The target is a DUF433 domain-containing protein from Uabimicrobium amorphum.

Target sequence: MLATEYPHLTTKNGAIIIENTRFKVIDIVECYLAYGWSPDEIHRQYPFLTKSQICSAMAYYHDNEQKIHEQILADTEEIERRRKNSKQITRTELLARMKK

Starting nanobody, numbered sequentially rather than by an antibody scheme: QVQLVESGGGSVQAGGSLRLSCAASGSTFSINGMGWFRQAPGKEREGVAALNLLTDSTYYADSVKGRFTVSLDNAKNTVYLQMNSLKPEDTALYYCAAYRRVHPGIIDFGNAAYWGQGTQVTVSA

A model of the two together, with the target as the first chain:
Amino acid sequence: MLATEYPHLTTKNGAIIIENTRFKVIDIVECYLAYGWSPDEIHRQYPFLTKSQICSAMAYYHDNEQKIHEQILADTEEIERRRKNSKQITRTELLARMKK
Amino acid sequence: QVQLVESGGGSVQAGGSLRLSCAASGSTFSINGMGWFRQAPGKEREGVAALNLLTDSTYYADSVKGRFTVSLDNAKNTVYLQMNSLKPEDTALYYCAAYRRVHPGIIDFGNAAYWGQGTQVTVSA
Repeated sequence: MLATEYPHLTTKNGAIIIENTRFKVIDIVECYLAYGWSPDEIHRQYPFLTKSQICSAMAYYHDNEQKIHEQILADTEEIERRRKNSKQITRTELLARMKK
Repeated sequence: QVQLVESGGGSVQAGGSLRLSCAASGSTFSINGMGWFRQAPGKEREGVAALNLLTDSTYYADSVKGRFTVSLDNAKNTVYLQMNSLKPEDTALYYCAAYRRVHPGIIDFGNAAYWGQGTQVTVSA
């Protein structure tokens, strides 16, 4: 029986993942968006994943593009905010830590 | 939220060894990579070693290849940096970093999402 619309996918820790792997759907999608990789290329780069698993993640993405794009944008903004708000280690700060 | 806690820094004579630890806690499921950086006085921060948690691939700066080894203890969410054959030029403040995004073959050291506070390594001649 088809238990879900997307074989190989499940929910874990608030994310949609490829079952029995560390790969989140968003990890696959970012390969596609950032590099333009096809499922064949993603499979070549990640031999642990079958093309069926990758295609299921891509199918979920295309059925949920706006939601996934919003998640990617939010993650990207948070990463940039942390980079901007993280204190660059200045020469003065580094020297202070070394005096410890 | 992810917290990184480094330990294992200290003073050692040239030729010695140290093992740094970086324990990750909190929402660690979101972490796809971990790495080590260092900053010596008067120099820019540089990447030392990194581990891609999706593929188990490792990366090392040329200056430490063959001397340093990065490894992971999944049960403890802890990354180690084994530093052997230490040289005075390895003296620096060492930082652990964690990444939400990693890509095959390349880890972008400039896009770390979380940083530890750093641990001092001092290597005397």

All structures and binding outcomes described here come from computational prediction, and none has been measured in an experiment.

The first design combines Phe29Arg in CDR1 with Asn111Ala in CDR3 and ranks worse than the starting nanobody, which serves as the baseline. Phe29 originally lies against target Lys12, Asn13, Ile17 and Lys24, while Asn111 only grazes the target. Arginine may be repelled by the two lysines, but the model cannot place this design reliably.

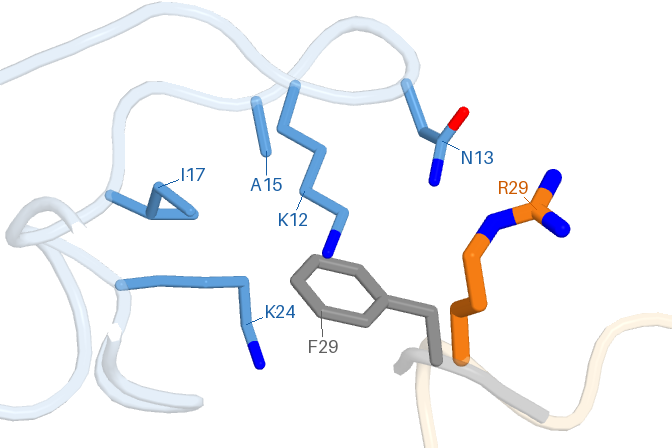
Phe29Arg near target Lys12, Asn13, Ile17 and Lys24, with the old side chain in gray, the new one in orange and target residues in blue. The close-ups each come from a single predicted structure, whose polar contacts are dashed; the text counts only contacts that most of the models share.

With Asn32His in CDR1 and His103Arg in CDR3, predicted binding is weaker. In the baseline, Asn32 hydrogen-bonds to target Lys24 and Asp27, and His103 rests on target Tyr35. Either mutation could disturb these interactions, and no dependable binding mode emerges to tell them apart.

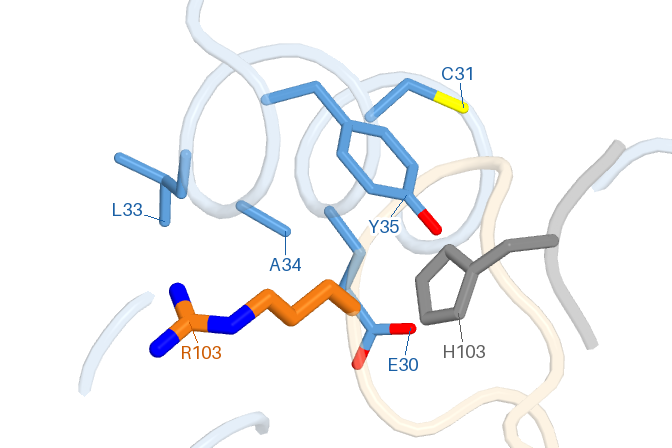
His103Arg, overlaid on the baseline pose, near target Glu30, Cys31, Ala34 and Tyr35.

The CDR1 pair Ile31Leu and Asn32Trp gives a poorer predicted binder, with an uncertain placement. Ile31 bonds to target Arg22 through its backbone, which leucine could also do. Tryptophan, however, is unlikely to reproduce the hydrogen bonds that the small Asn32 amide makes with target Lys24 and Asp27.

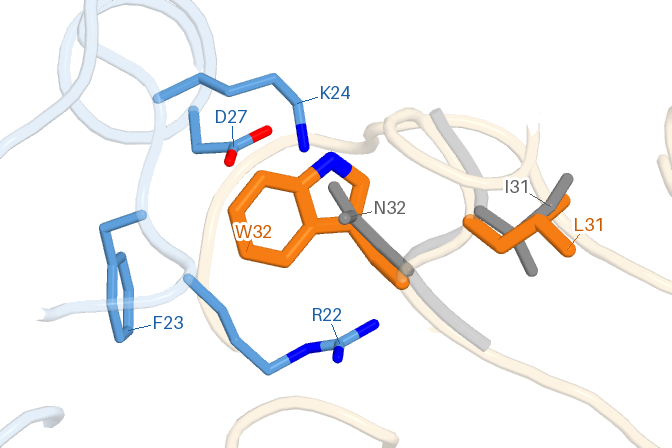
Asn32Trp and Ile31Leu, overlaid on the baseline pose, near target Arg22, Lys24 and Asp27.

Leu54Thr, alone in CDR2, ranks worse. Leucine sits against target Arg22 and Phe23, whereas the threonine design has no well-defined position on the target. A shorter, more polar side chain probably covers this patch less well.

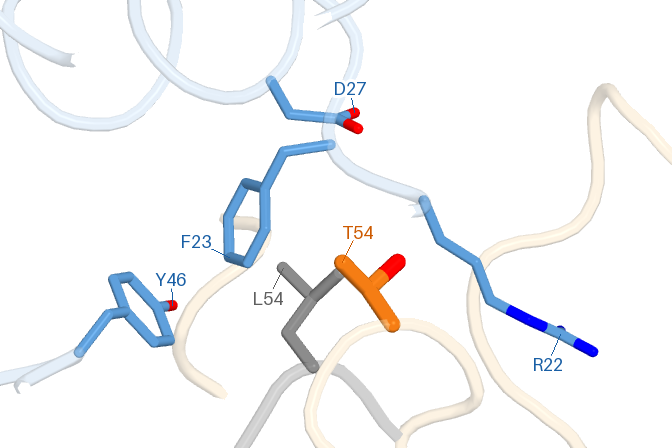
Leu54Thr beside target Arg22, Phe23, Asp27 and Tyr46.

Predicted binding is also weaker with Leu54Val, and the complex is again uncertain. Valine is nonpolar, so polarity alone does not account for the threonine result. Both side chains are short and branch next to the backbone, suggesting that target Arg22 and Phe23 suit the reach and shape of leucine.

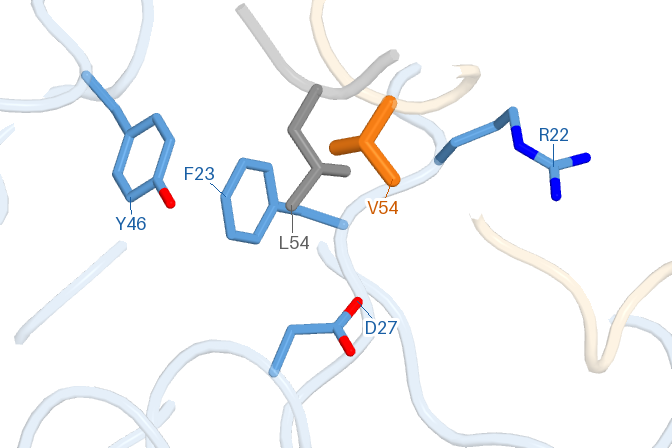
Leu54Val beside target Arg22, Phe23, Asp27 and Tyr46.

A design carrying Asn32Leu and Leu54Tyr ranks below the baseline. Leucine at binder position 32 cannot offer side-chain hydrogen bonds to target Lys24 and Asp27, and tyrosine at 54 may crowd target Arg22 and Phe23. Without a trustworthy pose, neither explanation can be confirmed.

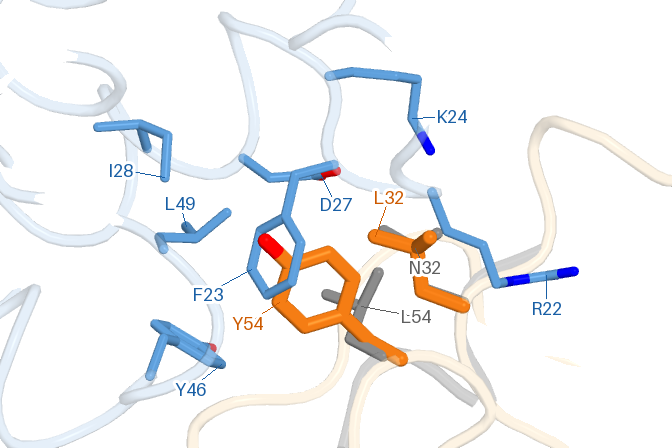
Leu54Tyr and Asn32Leu, overlaid on the baseline pose, near target Arg22, Phe23, Lys24 and Asp27.

Phe29Tyr with Leu54Phe yields a poorer predicted binder that the model fails to dock convincingly. The first mutation adds a hydroxyl near target Lys12 and Asn13, and the second brings a rigid ring to target Phe23. Extra aromatic bulk appears unhelpful, although the two effects are not separated.

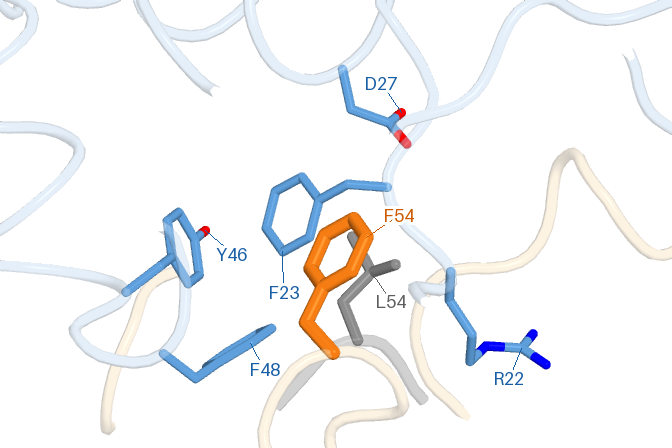
Leu54Phe among target Arg22, Phe23, Asp27, Tyr46 and Phe48.

Combining Phe29Met with Arg100Gly in CDR3 leaves predicted binding essentially unchanged, and the baseline stays. The nanobody shifts, and Met29 lies against target Ala15 and Lys24, bonding to the latter through its backbone. Gly100 gives up the arginine's salt bridge to target Asp75 and most of its contact with Ile79. Either that bridge matters little, or new contacts, including those of binder Leu53 and Asn74 with target Arg22, compensate.

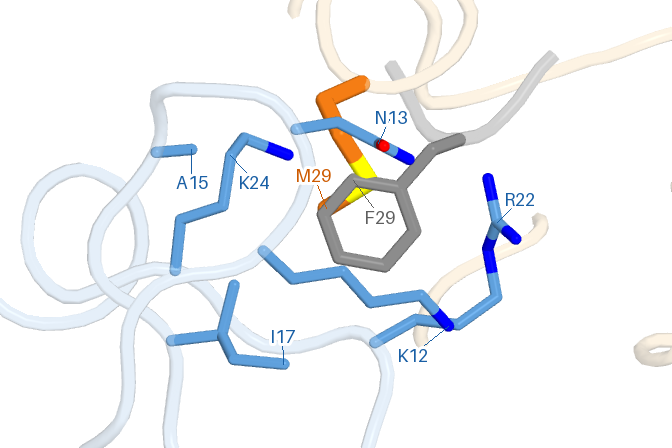
Phe29Met among target Lys12, Asn13, Ala15, Ile17 and Lys24.

His103Phe makes predicted binding stronger, and this design becomes the baseline. Histidine contacts only target Tyr35, while phenylalanine, in an adjusted pose, spreads across Glu30, Cys31, Ala34 and Tyr35. The larger, nonpolar ring probably buries this helical surface more completely. As the only mutation, it accounts for the gain.

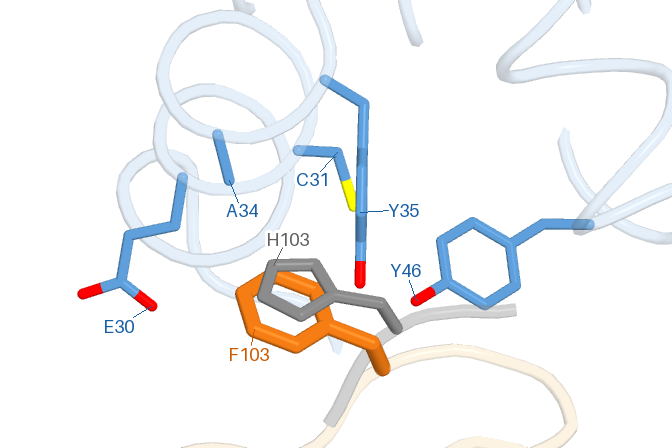
His103Phe against target Glu30, Cys31, Ala34 and Tyr35.

Adding Thr55Asp in CDR2 and Ile106Lys in CDR3 gives a better predicted binder, and both are carried forward. Asp55 keeps the threonine's contact with target Tyr46 and also reaches Phe48, while binder position 106 makes no persistent contact before or after. The pose moves, bringing framework Pro41 onto target Leu95 and Met98, and framework Glu44 onto target Gln88. The gain may reflect this repositioning and cannot be assigned to either mutation.

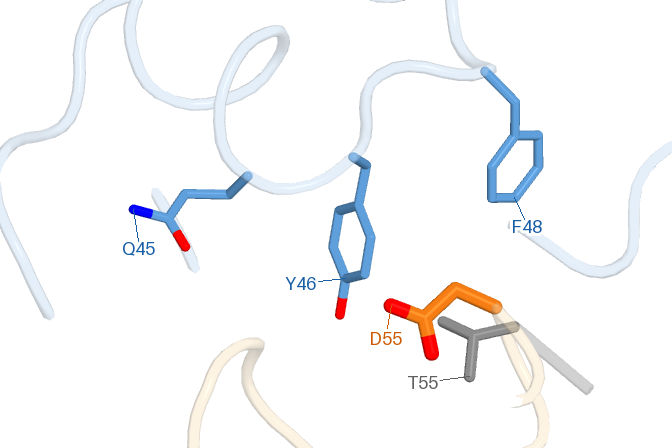
Thr55Asp near target Gln45, Tyr46 and Phe48.

With Arg100Leu and Ala113Asp in CDR3, predicted binding is much stronger, making this design the new baseline. Leu100 forgoes the salt bridge to target Asp75 but keeps a hydrophobic contact with Ile79. Where Ala113 merely brushed target Arg82, Asp113 meets Ile79 and forms a salt bridge with Arg83. Binder Asp108 and Asn111 also engage target Arg83, and binder Lys106 reaches target Tyr35, although the backbone bond from binder Ile31 to target Arg22 disappears. Together, the mutations plausibly suit a helix that presents an isoleucine beside positive charges.

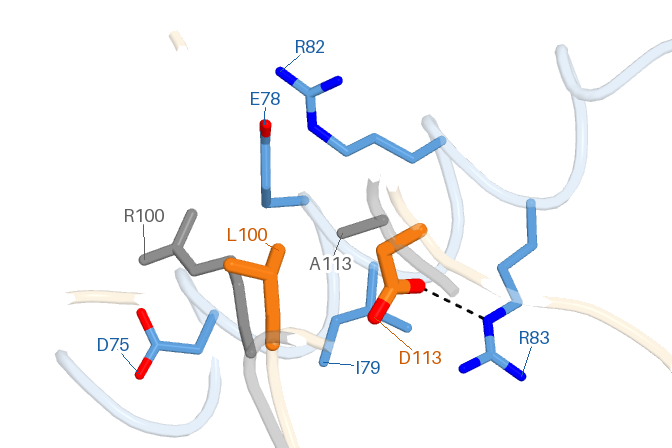
Arg100Leu and Ala113Asp along target Asp75, Ile79, Arg82 and Arg83.

The CDR3 pair Tyr99His and Phe103Val ranks far worse, and its placement is unreliable. Tyr99 has only marginal contact with target Arg83, whereas Phe103 covers target Glu30, Cys31, Ala34 and Tyr35. Valine is probably too small for that surface, though His99 may also alter the loop.

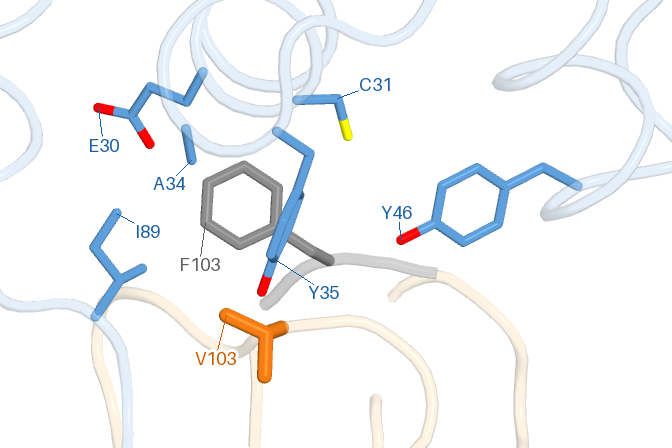
Phe103Val near target Glu30, Cys31, Ala34 and Tyr35.

Asp55Ser together with Asn111Asp produces a poorer predicted binder. Ser55 retains target Tyr46 and adds Phe48, while Asp111 stays on target Arg83 and gains hydrogen bonds to the backbone of Lys84 and Asn85. Binder Arg101 also gains contacts, but framework Gln39 and Pro41 leave target Leu94, Leu95 and Met98. Losing this hydrophobic patch may outweigh the new bonds.

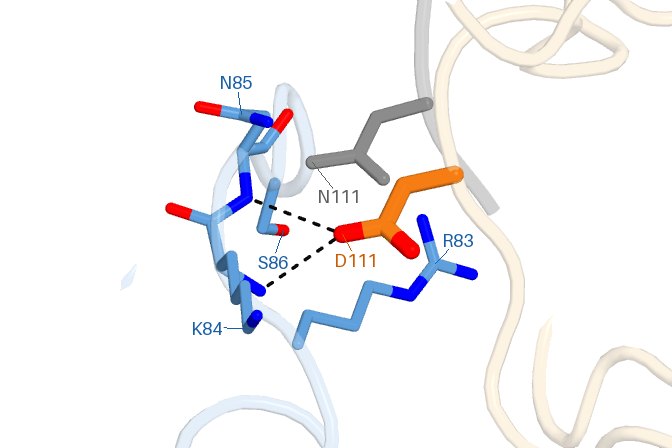
Asn111Asp beside target Arg83, Lys84, Asn85 and Ser86.

Predicted binding is much weaker for Phe29Tyr with Asp113Asn. Tyr29 gains a hydrogen bond to target Asn13 but loses the phenylalanine's packing against Ala15 and Lys24. Neutral Asn113 bonds to the backbone of target Ile79 and touches Arg82, but forms no salt bridge with Arg83. Binder Asp108 loses its bridge too, and binder Asn52 its hydrogen bond to target Tyr46. The result fits a role for charge pairing at target Arg83, without excluding a cost from Tyr29.

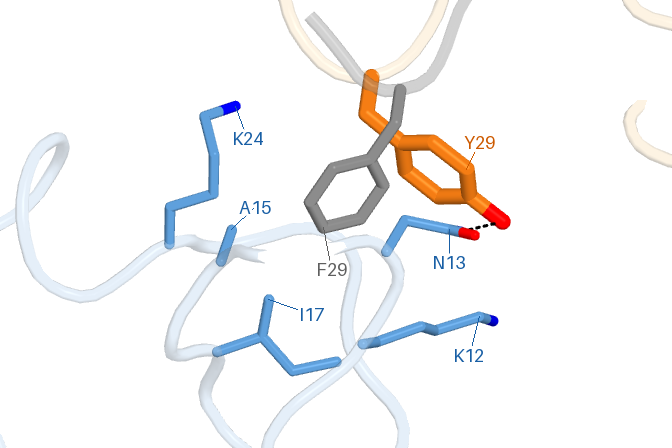
Phe29Tyr among target Lys12, Asn13, Ala15, Ile17 and Lys24.

The single CDR3 mutation Ala112Trp ranks far worse. Alanine sits at the edge of target Arg83, and tryptophan finds no lasting contact. The nanobody shifts, gaining contacts with target Glu78 and Ile17 but losing the Pro41 contact with target Leu95 and the hydrogen bonds from Arg45 and Asn52 to target Ser86 and Tyr46. The bulky ring probably disturbs how the loop sits.

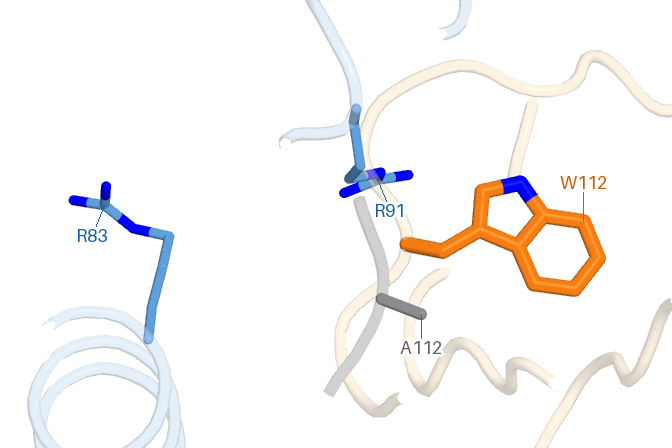
Ala112Trp near target Arg83 and Arg91.

Leu54Ile and Asp56Asn, both in CDR2, give a much poorer predicted binder. Ile54 keeps the leucine's contacts with target Phe23 and Asp27 but loses Arg22, and binder position 56 has no stable partner in either form. Hydrogen bonds to target Tyr46 and Ser86 also vanish. Isoleucine branches next to the backbone, like threonine and valine, so shape may again matter, although Asn56 could contribute.

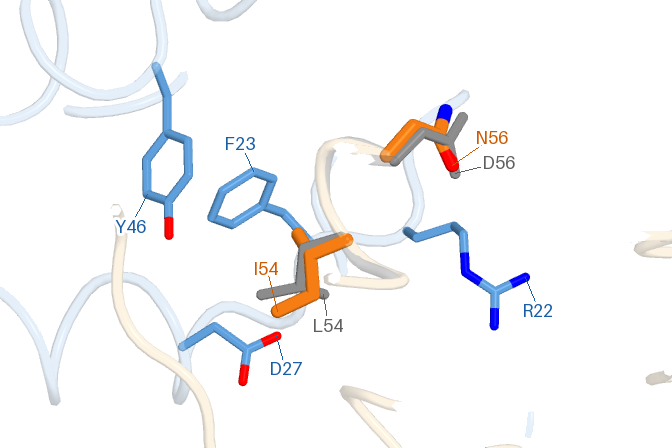
Leu54Ile and Asp56Asn near target Arg22, Phe23, Asp27 and Tyr46.

With Tyr99Trp and Asp108Trp in CDR3, the design ranks far below the baseline. Trp99 contacts target Arg83 as faintly as tyrosine does, and Trp108 gives up the aspartate's salt bridge to that arginine without finding another partner. Binder Ile31 and Leu53 gain contacts with target Arg22, but hydrogen bonds to target Ser86 and Tyr46 are lost. The added bulk seems a poor exchange for a charge pair.

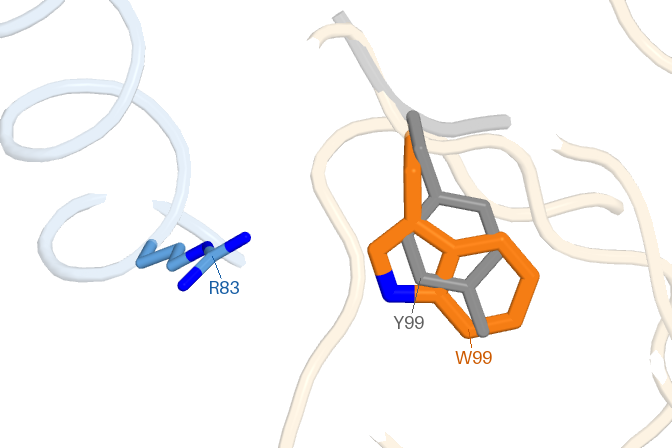
Tyr99Trp near target Arg83.

Pairing Phe103His with Asn111Asp makes predicted binding much weaker. His103 hydrogen-bonds to target Tyr35 but no longer covers Glu30, Cys31 and Ala34, undoing the earlier gain in packing. Asp111 again bonds to the backbone of target Lys84 and Asn85, and again the framework leaves target Leu94, Leu95 and Met98. This recurrence suggests that Asp111 favors an arrangement that sacrifices the framework patch.

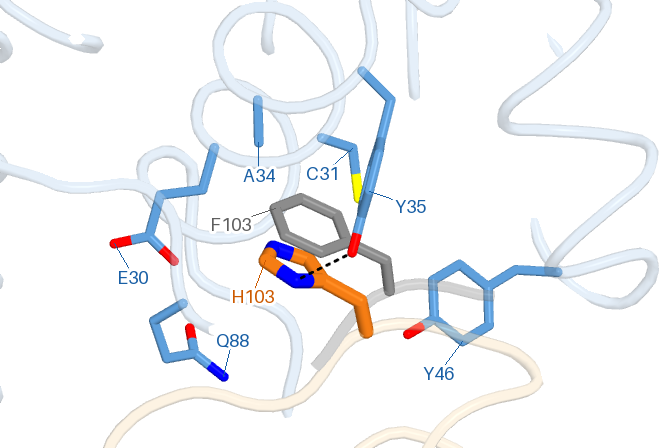
Phe103His near target Glu30, Cys31, Ala34 and Tyr35.

Phe103Ile with Asp108Asn is a far poorer predicted binder. Of the surface that phenylalanine covers, Ile103 reaches only target Tyr35, and uncharged Asn108 loses the salt bridge to target Arg83. Hydrogen bonds to target Arg22, Tyr46 and Ser86 disappear as well. Reduced packing and the missing charge may both contribute.

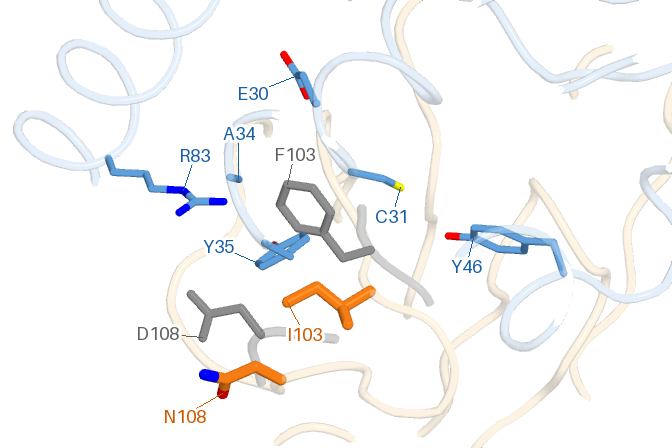
Phe103Ile and Asp108Asn, with target Glu30, Cys31, Ala34, Tyr35 and Arg83.

The best design overall carries Thr55Asp, Arg100Leu, His103Phe, Ile106Lys and Ala113Asp. It ranks far better than the starting nanobody, and its interface is predicted with confidence.

Its sequence is: QVQLVESGGGSVQAGGSLRLSCAASGSTFSINGMGWFRQAPGKEREGVAALNLLDDSTYYADSVKGRFTVSLDNAKNTVYLQMNSLKPEDTALYYCAAYLRVFPGKIDFGNADYWGQGTQVTVSA

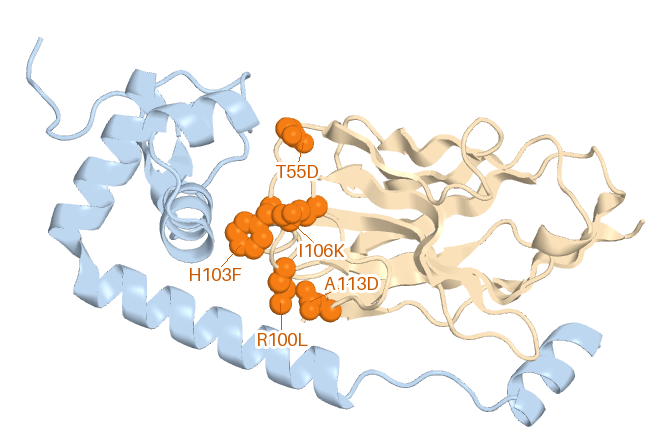
The whole final complex, with the target in pale blue, the binder in pale orange and side chains that differ from the start as orange spheres.

Against this target, the predictions favor a nonpolar aromatic ring at binder position 103, covering target Glu30, Cys31, Ala34 and Tyr35. They also favor leucine at 54, against target Arg22 and Phe23. Both preferences rest on single mutations. Evidence from paired mutations supports leucine at 100 against target Ile79, aspartates at 108 and 113 facing target Arg83, and asparagine at 32 bonding to target Lys24 and Asp27. Position 29 appears to suit a nonpolar side chain such as phenylalanine, with methionine possibly tolerated. Asp55 and Lys106 are favored as a pair, with their separate roles unresolved.

The modelled interface also includes binder Arg101 paired with target Glu30, binder Pro104 against target Trp37, Gln45 and Tyr46, and framework contacts with target Ser86, Leu94, Leu95 and Met98, although none of the binder residues involved is varied here. The predictions argue against shorter, beta-branched or aromatic replacements at 54, smaller or polar residues at 103, tryptophan at 112, and removal of the negative charges facing target Arg83. They also disfavor adding local hydrogen bonds, as Asp111 does, when the framework's hydrophobic contacts are lost in exchange.